# Designing a minibinder for endoribonuclease YbeY

The target is endoribonuclease YbeY from Alphaproteobacteria.

Target sequence: MPIMKPNKNEILTDIIIDYDRWKKHPELEYAISLAVKKTLQLTNNNNFDEISVYLTSDKTIIELNKKYRGLNEPTNILSFTSTEPHLGDLILSYDYINQELKTYKKKFKAHITHLTIHGVLHLLGFDHEHDLAALEMERHEIRILKELGYTNPYETK

Starting binder sequence: MRRRRRRDEGNLIFLVVMGAPYYLELREAADESGDDELEEAAAEARERLDAVMDLAALYLKAYS

A model of the two together, with the target as the first chain:
């Protein structure tokens, strides 16, 4: 049997915390890294070397959402595209995400995993501007979440 | 041992994401104190943040 070389294609998930409330959840760094890796595996993408994930606040993400999307409001996640071999950047808002957990009765790790998958799919060129594109993106999210042991987040009951 | 190469786009988004909270902290301190020096510092930080965000907008697309 051939000896497996170290995986040079393993992506570096560089996690930057600039809002201290995220530090209460040390399990999230591994969950985010695993979600990134699994998404790339299941979409057959092995040419990226790095992604940056910024764990921040509503105040910060509002500035970015206003400037780059023209929306004067917070959001849960922003994805900024890059060029190979860099996958891009994800920006997550603690406050917005916590409000979603309460509203939708979701567990933090599951929801962060889903948002990370969603963000990475955007960096890979998926979108949800049209119904068919949205359904395709959702199918990928559901499949990847299932492989990680999570239920379908789009199921109404 | 250290973060690997950032391209020009990655350097710009780093400056934007880290610059926003820096400005916001100064803005809040200036609003709370009414201190003219803090107001001037907040105004300078805003100008630098706007300049970096304008430059980054030439190269970056954001999705949600």
């Amino acid at each position: 049997m051939p000896i497996m070389k170290p995986n040079k294609n393993e992506i570096l998930t560089d996690i930057i915390i600039d809002y201290d409330r995220w530090k209460k959840h040390p399990e999230l760094e591994y969950a985010i890294s695993l979600a990134v890796k699994k998404t790339l595996q299941l979409t057959n993408n092995n040419n990226f070397d790095e992604i940056s994930v910024y764990l921040t606040s509503d105040k910060t993400i509002i500035e970015l959402n206003k400037k780059y999307r023209g929306l004067n409001e917070p959001t849960n996640i922003l994805s900024f595209t890059s060029t190979e071999p860099h996958l891009g950047d994800l920006i997550l808002s603690y406050d917005y995400i916590n409000q979603e957990l309460k509203t939708y009765k979701k567990k933090f790790k599951a929801h962060i995993t889903h948002l990370t998958i969603h963000g990475v799919l955007h960096l890979l060129g998926f979108d949800h501007e049209h119904d068919l594109a949205a359904l395709e993106m959702e199918r990928h999210e559901i499949r990847i979440l299932k492989e990680l042991g999570y239920t379908n987040p789009y199921e109404t009951k | 041992m250290r973060r690997r190469r950032r391209r020009d786009e990655g350097n710009l988004i780093f400056l934007v994401v880290m610059g926003a909270p820096y400005y916001l902290e100064l803005r809040e301190a200036a609003d709370e104190s009414g201190d003219d020096e803090l107001e001037e510092a907040a105004a300078e930080a805003r100008e630098r943040l706007d300049a970096v965000m304008d430059l980054a907008a030439l190269y970056l697309k954001a999705y949600s």

All structures and binding outcomes here are computed predictions, and none has been measured.

## The binder's N-terminal loop

Trial 1. Is G10S predicted to improve binding, or is it a liability?

Result: It is a severe liability in the prediction. The binder's G10 has no steady contact with the target, yet with serine there the complex cannot be modelled with confidence. Contacts do not explain this. Glycine can adopt backbone angles that other residues find costly, and the loop may need that freedom on its way into helix 1. The starting design remains the current lead.

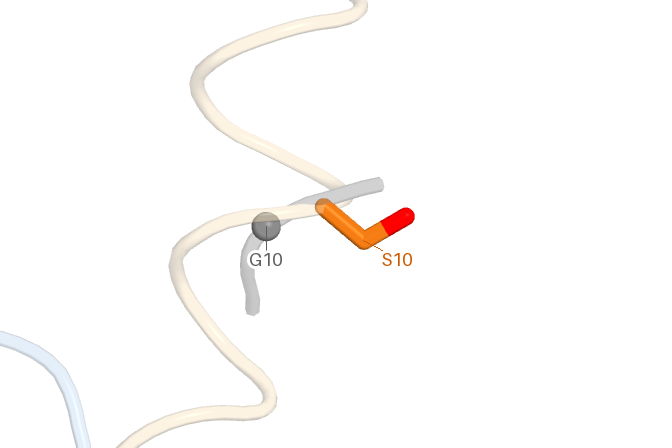
G10S laid onto the earlier pose, with the old side chain gray and the new one orange; target residues, blue in these close-ups, are too distant to be drawn here. These views use one predicted model apiece and draw its polar contacts as dashes; the text goes by what most predictions agree on, which may be fewer bonds.

Trial 2. Does R4S tend to improve or spoil modelled binding?

Result: It spoils it badly. The binder's R4 only grazes the target's L12 and E50, but the serine variant has no dependable pose. So light a contact hardly accounts for the loss. Possibly the positive charge helps to hold this arginine-rich loop near an acidic part of the target. The arginine stays.

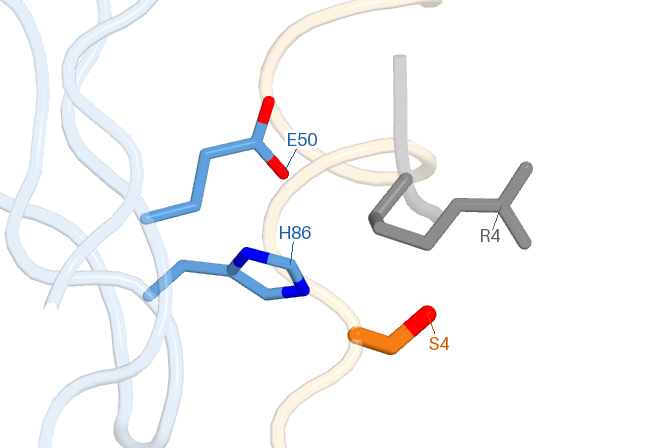
R4S laid onto the earlier pose, with the target's E50 and H86.

## The charged residues of helix 2

Trial 3. What is the expected affinity change for R46K?

Result: A decrease is expected. The binder's R46 forms a salt bridge with the target's E63, whereas lysine hardly reaches that residue. The charge is the same, so the likely difference is arginine's longer reach and broad guanidinium group, which pairs well with a carboxylate.

The N-terminal loop also shifts. The binder's R6 loses its hydrogen bond to the target's S52 and its salt bridge to D89, while the binder's R7 takes over the D89 bridge and rests against the target's E50. The change is not kept.

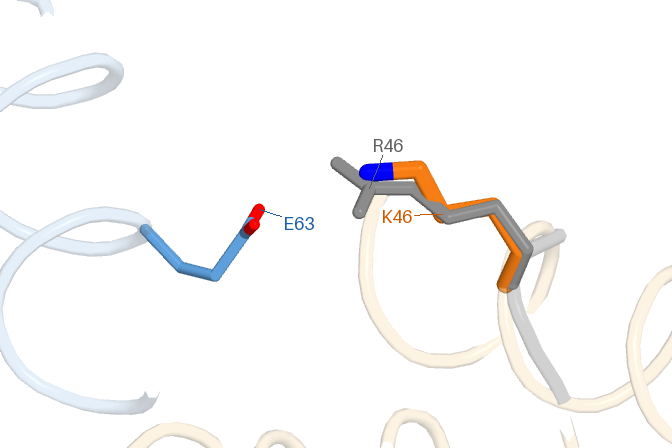
R46K beside the target's E63.

Trial 4. Is it correct to say that D54K outperforms the current lead in predicted binding?

Result: No, it underperforms. The binder's D54 makes a salt bridge with the target's K67. Reversing the charge puts lysine next to lysine and leaves only a faint contact, which probably explains the decline. Elsewhere, the binder's R7 gains a salt bridge with the target's D14 and packing against D14 and I16, while the binder's R6 lets go of S52. The gains do not compensate, and the aspartate stays.

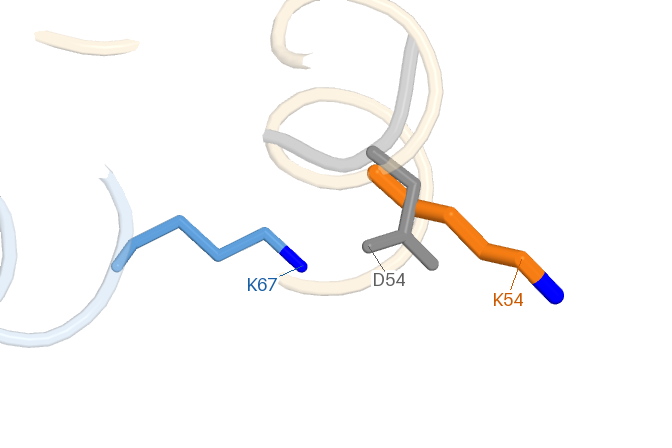
D54K beside the target's K67.

## The terminal loops and the end of helix 2

Trial 5. Does the L60P variant still hold onto the target as well as before in the model?

Result: No, it is predicted to hold on less well. The binder's L60, in the C-terminal loop, lies against the target's F80. Proline gives up that contact and merely brushes the target's T81. It also restricts the backbone just ahead of the binder's K61 and Y63, which form backbone hydrogen bonds with the target's T81 and S79, respectively. The cost may therefore lie in the loop's shape more than in the lost packing. Proline is not adopted.

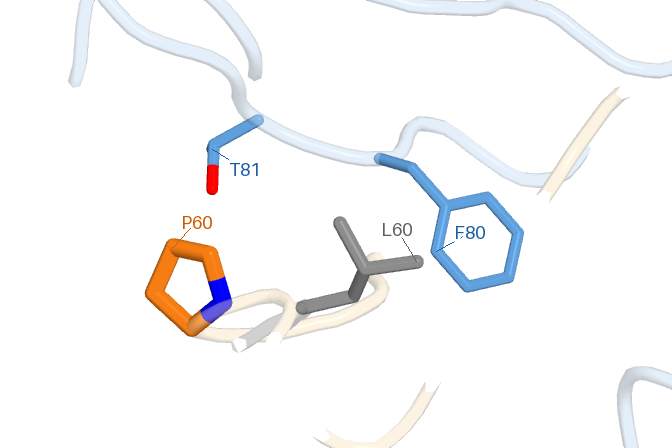
L60P with the target's F80 and T81.

Trial 6. Is E9K expected to help binding, or is it a liability?

Result: Neither; it comes out about neutral. Glutamate and lysine both just skim the target's S82 and T83, so the sign of the charge at this loop position seems to matter little. The binder's R6 loses its salt bridge with the target's D89 without an evident net penalty, which suggests that this bridge is dispensable. The current lead keeps E9.

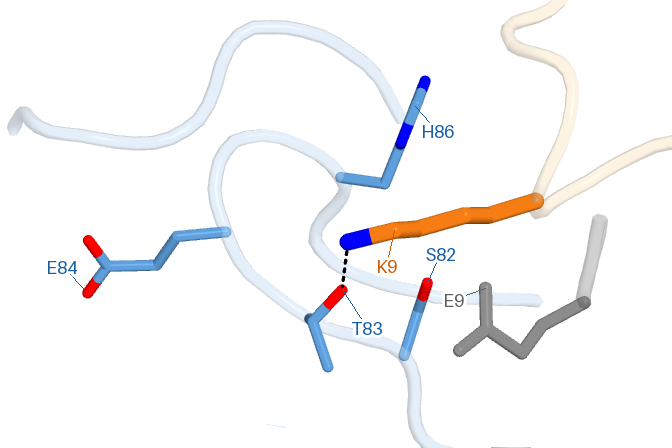
E9K near the target's S82, T83, E84 and H86.

Trial 7. Would Y63H tend to strengthen or spoil predicted binding?

Result: It spoils it by a wide margin. The binder's Y63 pairs its backbone with the target's S79 and packs against T81 and H122. With histidine, the binder takes a different pose, and the new residue lies against the target's D18 instead.

Histidine can make the same backbone bond in principle, so why would the arrangement be lost? A reasonable inference is that tyrosine's larger ring seats the tail where its backbone can pair with the target's strand. Tyrosine is retained.

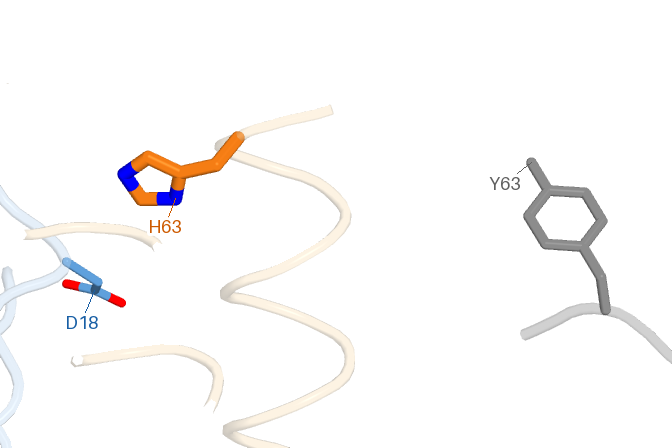
Y63H with the target's D18, showing the old binder laid onto the new pose.

Trial 8. What affinity change should we expect from A56Q?

Result: A large predicted decrease. The binder's A56, late in helix 2, is only just in contact with the target's Y68, and the glutamine variant yields no reliable pose. One possibility is that a polar amide is poorly suited to this aromatic neighborhood, where it may lose water without finding a hydrogen-bond partner. Without a trustworthy structure, that remains a conjecture. Alanine stays.

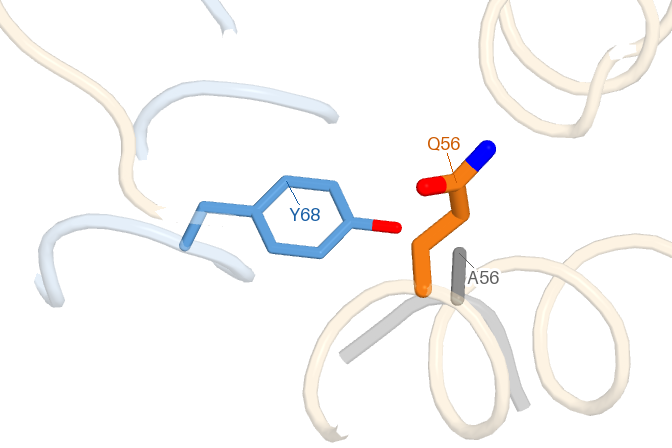
A56Q beside the target's Y68.

Trial 9. Is it correct to say that L60S binds better than the current lead in the prediction?

Result: Correct, and by a large margin. Leucine's packing against the target's F80 gives way to a hydrogen bond from serine to the backbone of the target's T81, next to the backbone pairing already made by the binder's K61. Proline also gave up F80 but supplied no such bond. The comparison suggests that a small hydrogen-bond donor suits this position because it helps fasten the tail along the target.

Other contacts move too. The binder's A62 now packs against the target's Y68, N11 forms a hydrogen bond with the target's D89, and R7 forms a salt bridge with the target's D14. The binder's R6 releases S52 and D89. These shifts may share in the effect. L60S is carried forward, and this variant becomes the current lead.

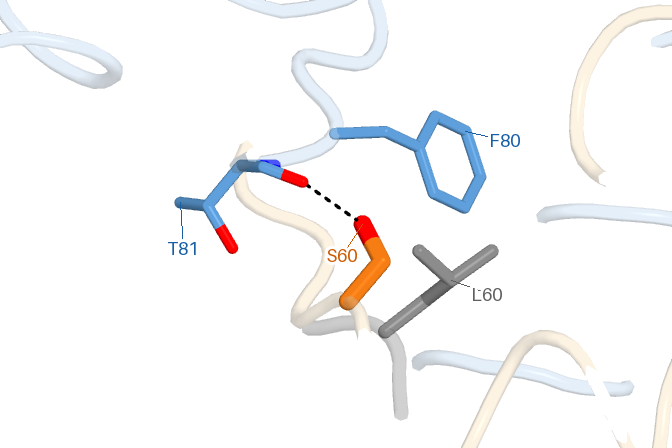
L60S with the target's F80 and T81.

## Helix 1 and the surrounding interface

Trial 10. Is the L24V variant modelled to hold onto the target as well as before?

Result: No, its predicted hold is weaker. Both leucine and valine at this helix 1 position pack against the target's K59, and the binder's E28 even gains packing and a salt bridge with that lysine. The contacts therefore do not explain the decline. Valine is shorter and less favorable in helices than leucine, and either property could matter here. The change is dropped.

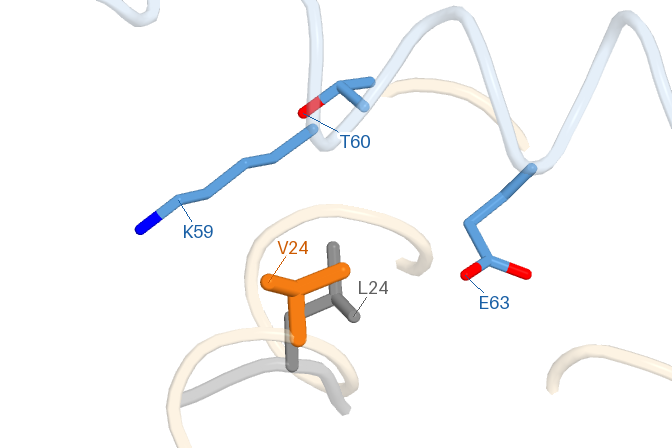
L24V near the target's K59, T60 and E63.

Trial 11. Does A56F improve computed binding, or is it a liability?

Result: Neither; it is roughly neutral. Where alanine scarcely met the target's Y68, phenylalanine packs against both Y68 and F80, and the binder's A62 gains contact with the target's R69. In exchange, the binder loses the R7 salt bridge to D14, the N11 hydrogen bond to D89 and the packing of V16 against the target's L64. Gains and losses appear to cancel.

Since a large ring is tolerated, the trouble with glutamine here was more likely polarity than size. The current lead keeps A56.

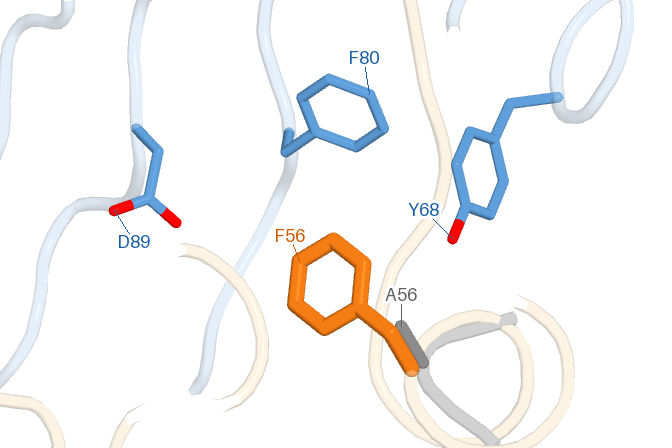
A56F with the target's Y68, F80 and D89.

Trial 12. Does F14Y tend to improve or spoil binding in the model?

Result: It seems to do neither. The binder's F14, in helix 1, packs against the target's Y54, and tyrosine preserves that packing. A hydrogen bond to Y54 involving the backbone also appears, with no clear predicted benefit. The shared aromatic ring probably supplies what this position needs. Phenylalanine is kept.

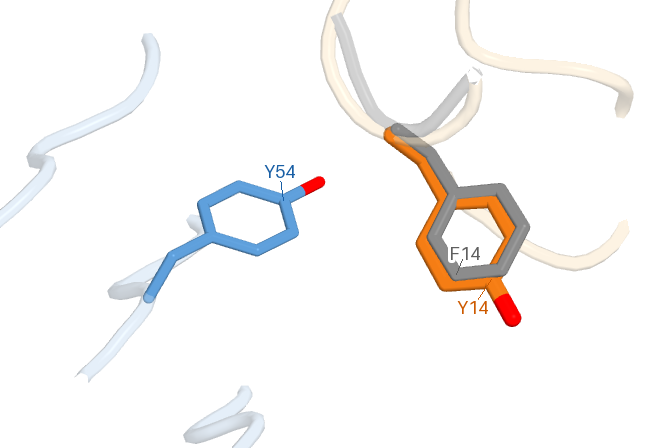
F14Y beside the target's Y54.

Trial 13. What is the expected affinity change for K61R?

Result: None to speak of is predicted. Lysine and arginine make the same hydrogen bonds with the target's T81, including the backbone-to-backbone pairing. This position appears to work through its main chain, so exchanging one long, positive side chain for another has little effect. K61 remains.

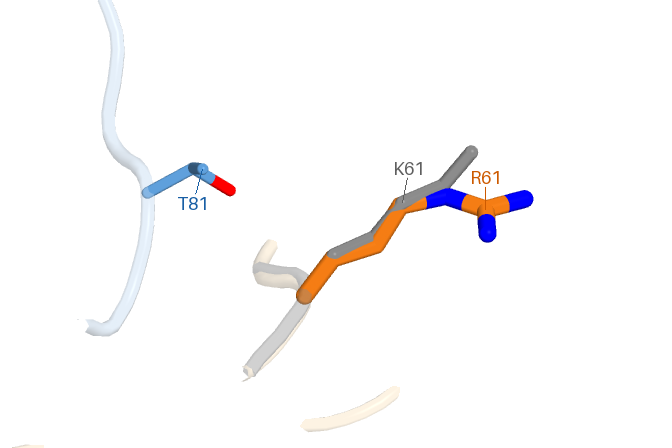
K61R beside the target's T81.

Trial 14. Would it be correct to say that P21V outperforms the current lead in modelled binding?

Result: Correct; it outperforms it. The binder's P21 sits within helix 1 and only lightly meets the target's D18 and T60. Valine packs against D18, and the binder's L24 gains contact with the target's T60, although V17 loses its packing against the target's I91.

Valine also restores the backbone amide hydrogen that proline lacks. The benefit may come from a helix that settles better on the target, as well as from the new packing. P21V joins L60S in the current lead.

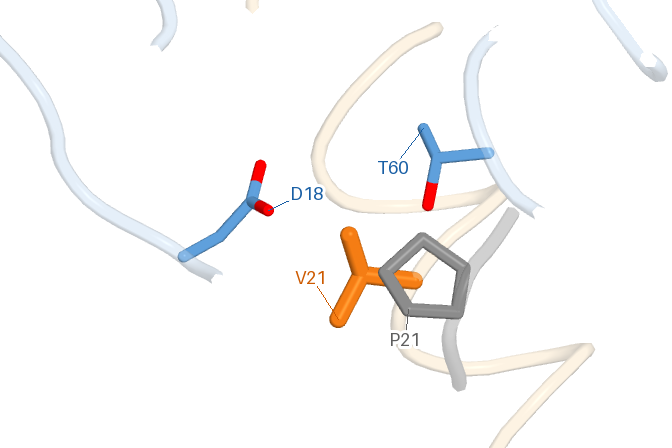
P21V with the target's D18 and T60.

Trial 15. Is the E9P variant predicted to hold onto the target as well as before?

Result: No, its modelled hold is far poorer. The binder's E9 has no lasting target contact in the current lead, yet proline leaves the complex without a credible pose. Lysine was tolerated here earlier, so loss of the negative charge is an unlikely cause. More plausibly, proline constrains the backbone beside G10, where the loop has already shown itself sensitive. The change is discarded.

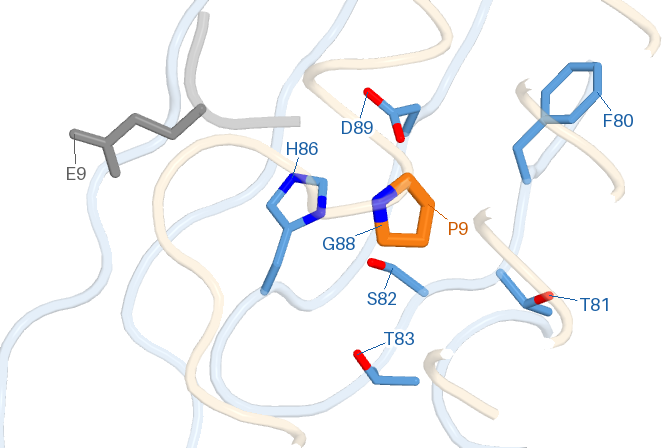
E9P laid onto the earlier pose, with the target's F80, T81, S82, T83, H86, G88 and D89.

Trial 16. Is A20P predicted to improve binding, or is it a liability?

Result: It is a major predicted liability. The binder's A20 makes only glancing contact with the target's T60 and L64, but the proline variant cannot be placed with confidence. Alanine favors a helix, while proline interrupts its hydrogen bonding. Distortion of helix 1 is thus a likely cause, consistent with the benefit of replacing proline next door. Alanine stays.

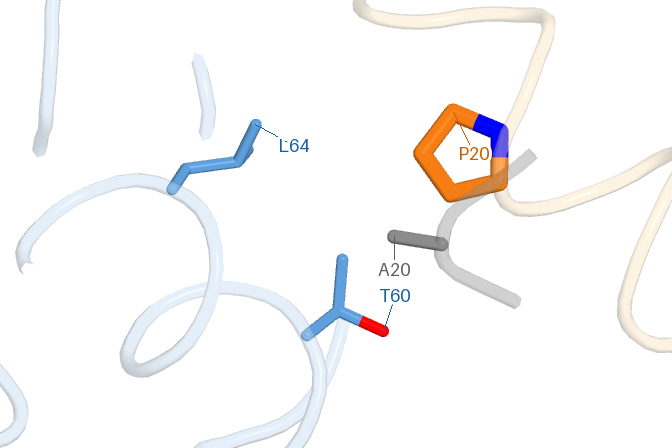
A20P near the target's T60 and L64.

## The whole interface

The best design overall is P21V+L60S. It is predicted to bind far better than the starting design, and its interface is modelled with confidence.

Final binder sequence: MRRRRRRDEGNLIFLVVMGAVYYLELREAADESGDDELEEAAAEARERLDAVMDLAALYSKAYS

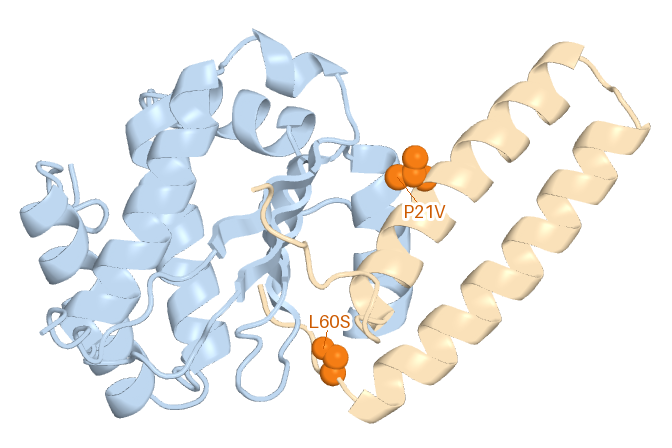
The final complex, with the target pale blue, the binder pale orange and the side chains that differ from the start shown as orange spheres.

What does this target want from a binder? The predictions favor a C-terminal tail fastened along the target's S79 to T81. That calls for a small hydrogen-bond donor, serine, at binder position 60, backbone pairing from lysine or arginine at 61, and tyrosine at 63 against the target's T81 and H122. The binder's S64, never varied, adds hydrogen bonds to the target's T75, I77 and H122.

On helix 1, they favor an aromatic ring at 14 against the target's Y54, valine over proline at 21 against D18, and leucine over valine at 24 against K59 and T60. The binder's I13, V16, V17 and M18 provide further nonpolar packing, though they were not tested.

On helix 2, they favor arginine at 46 facing the target's E63, a negative charge at 54 facing K67, and a nonpolar residue at 56 near Y68, where the binder's M53 and A57 also pack.

The predictions argue against proline at binder positions 9, 20, 21 and 60, glutamine at 56, histidine at 63, lysine at 46 or 54, and serine in place of R4 or G10. Several of these positions make little or no contact with the target, so the charge and backbone shape they contribute deserve as much care as the contacts themselves.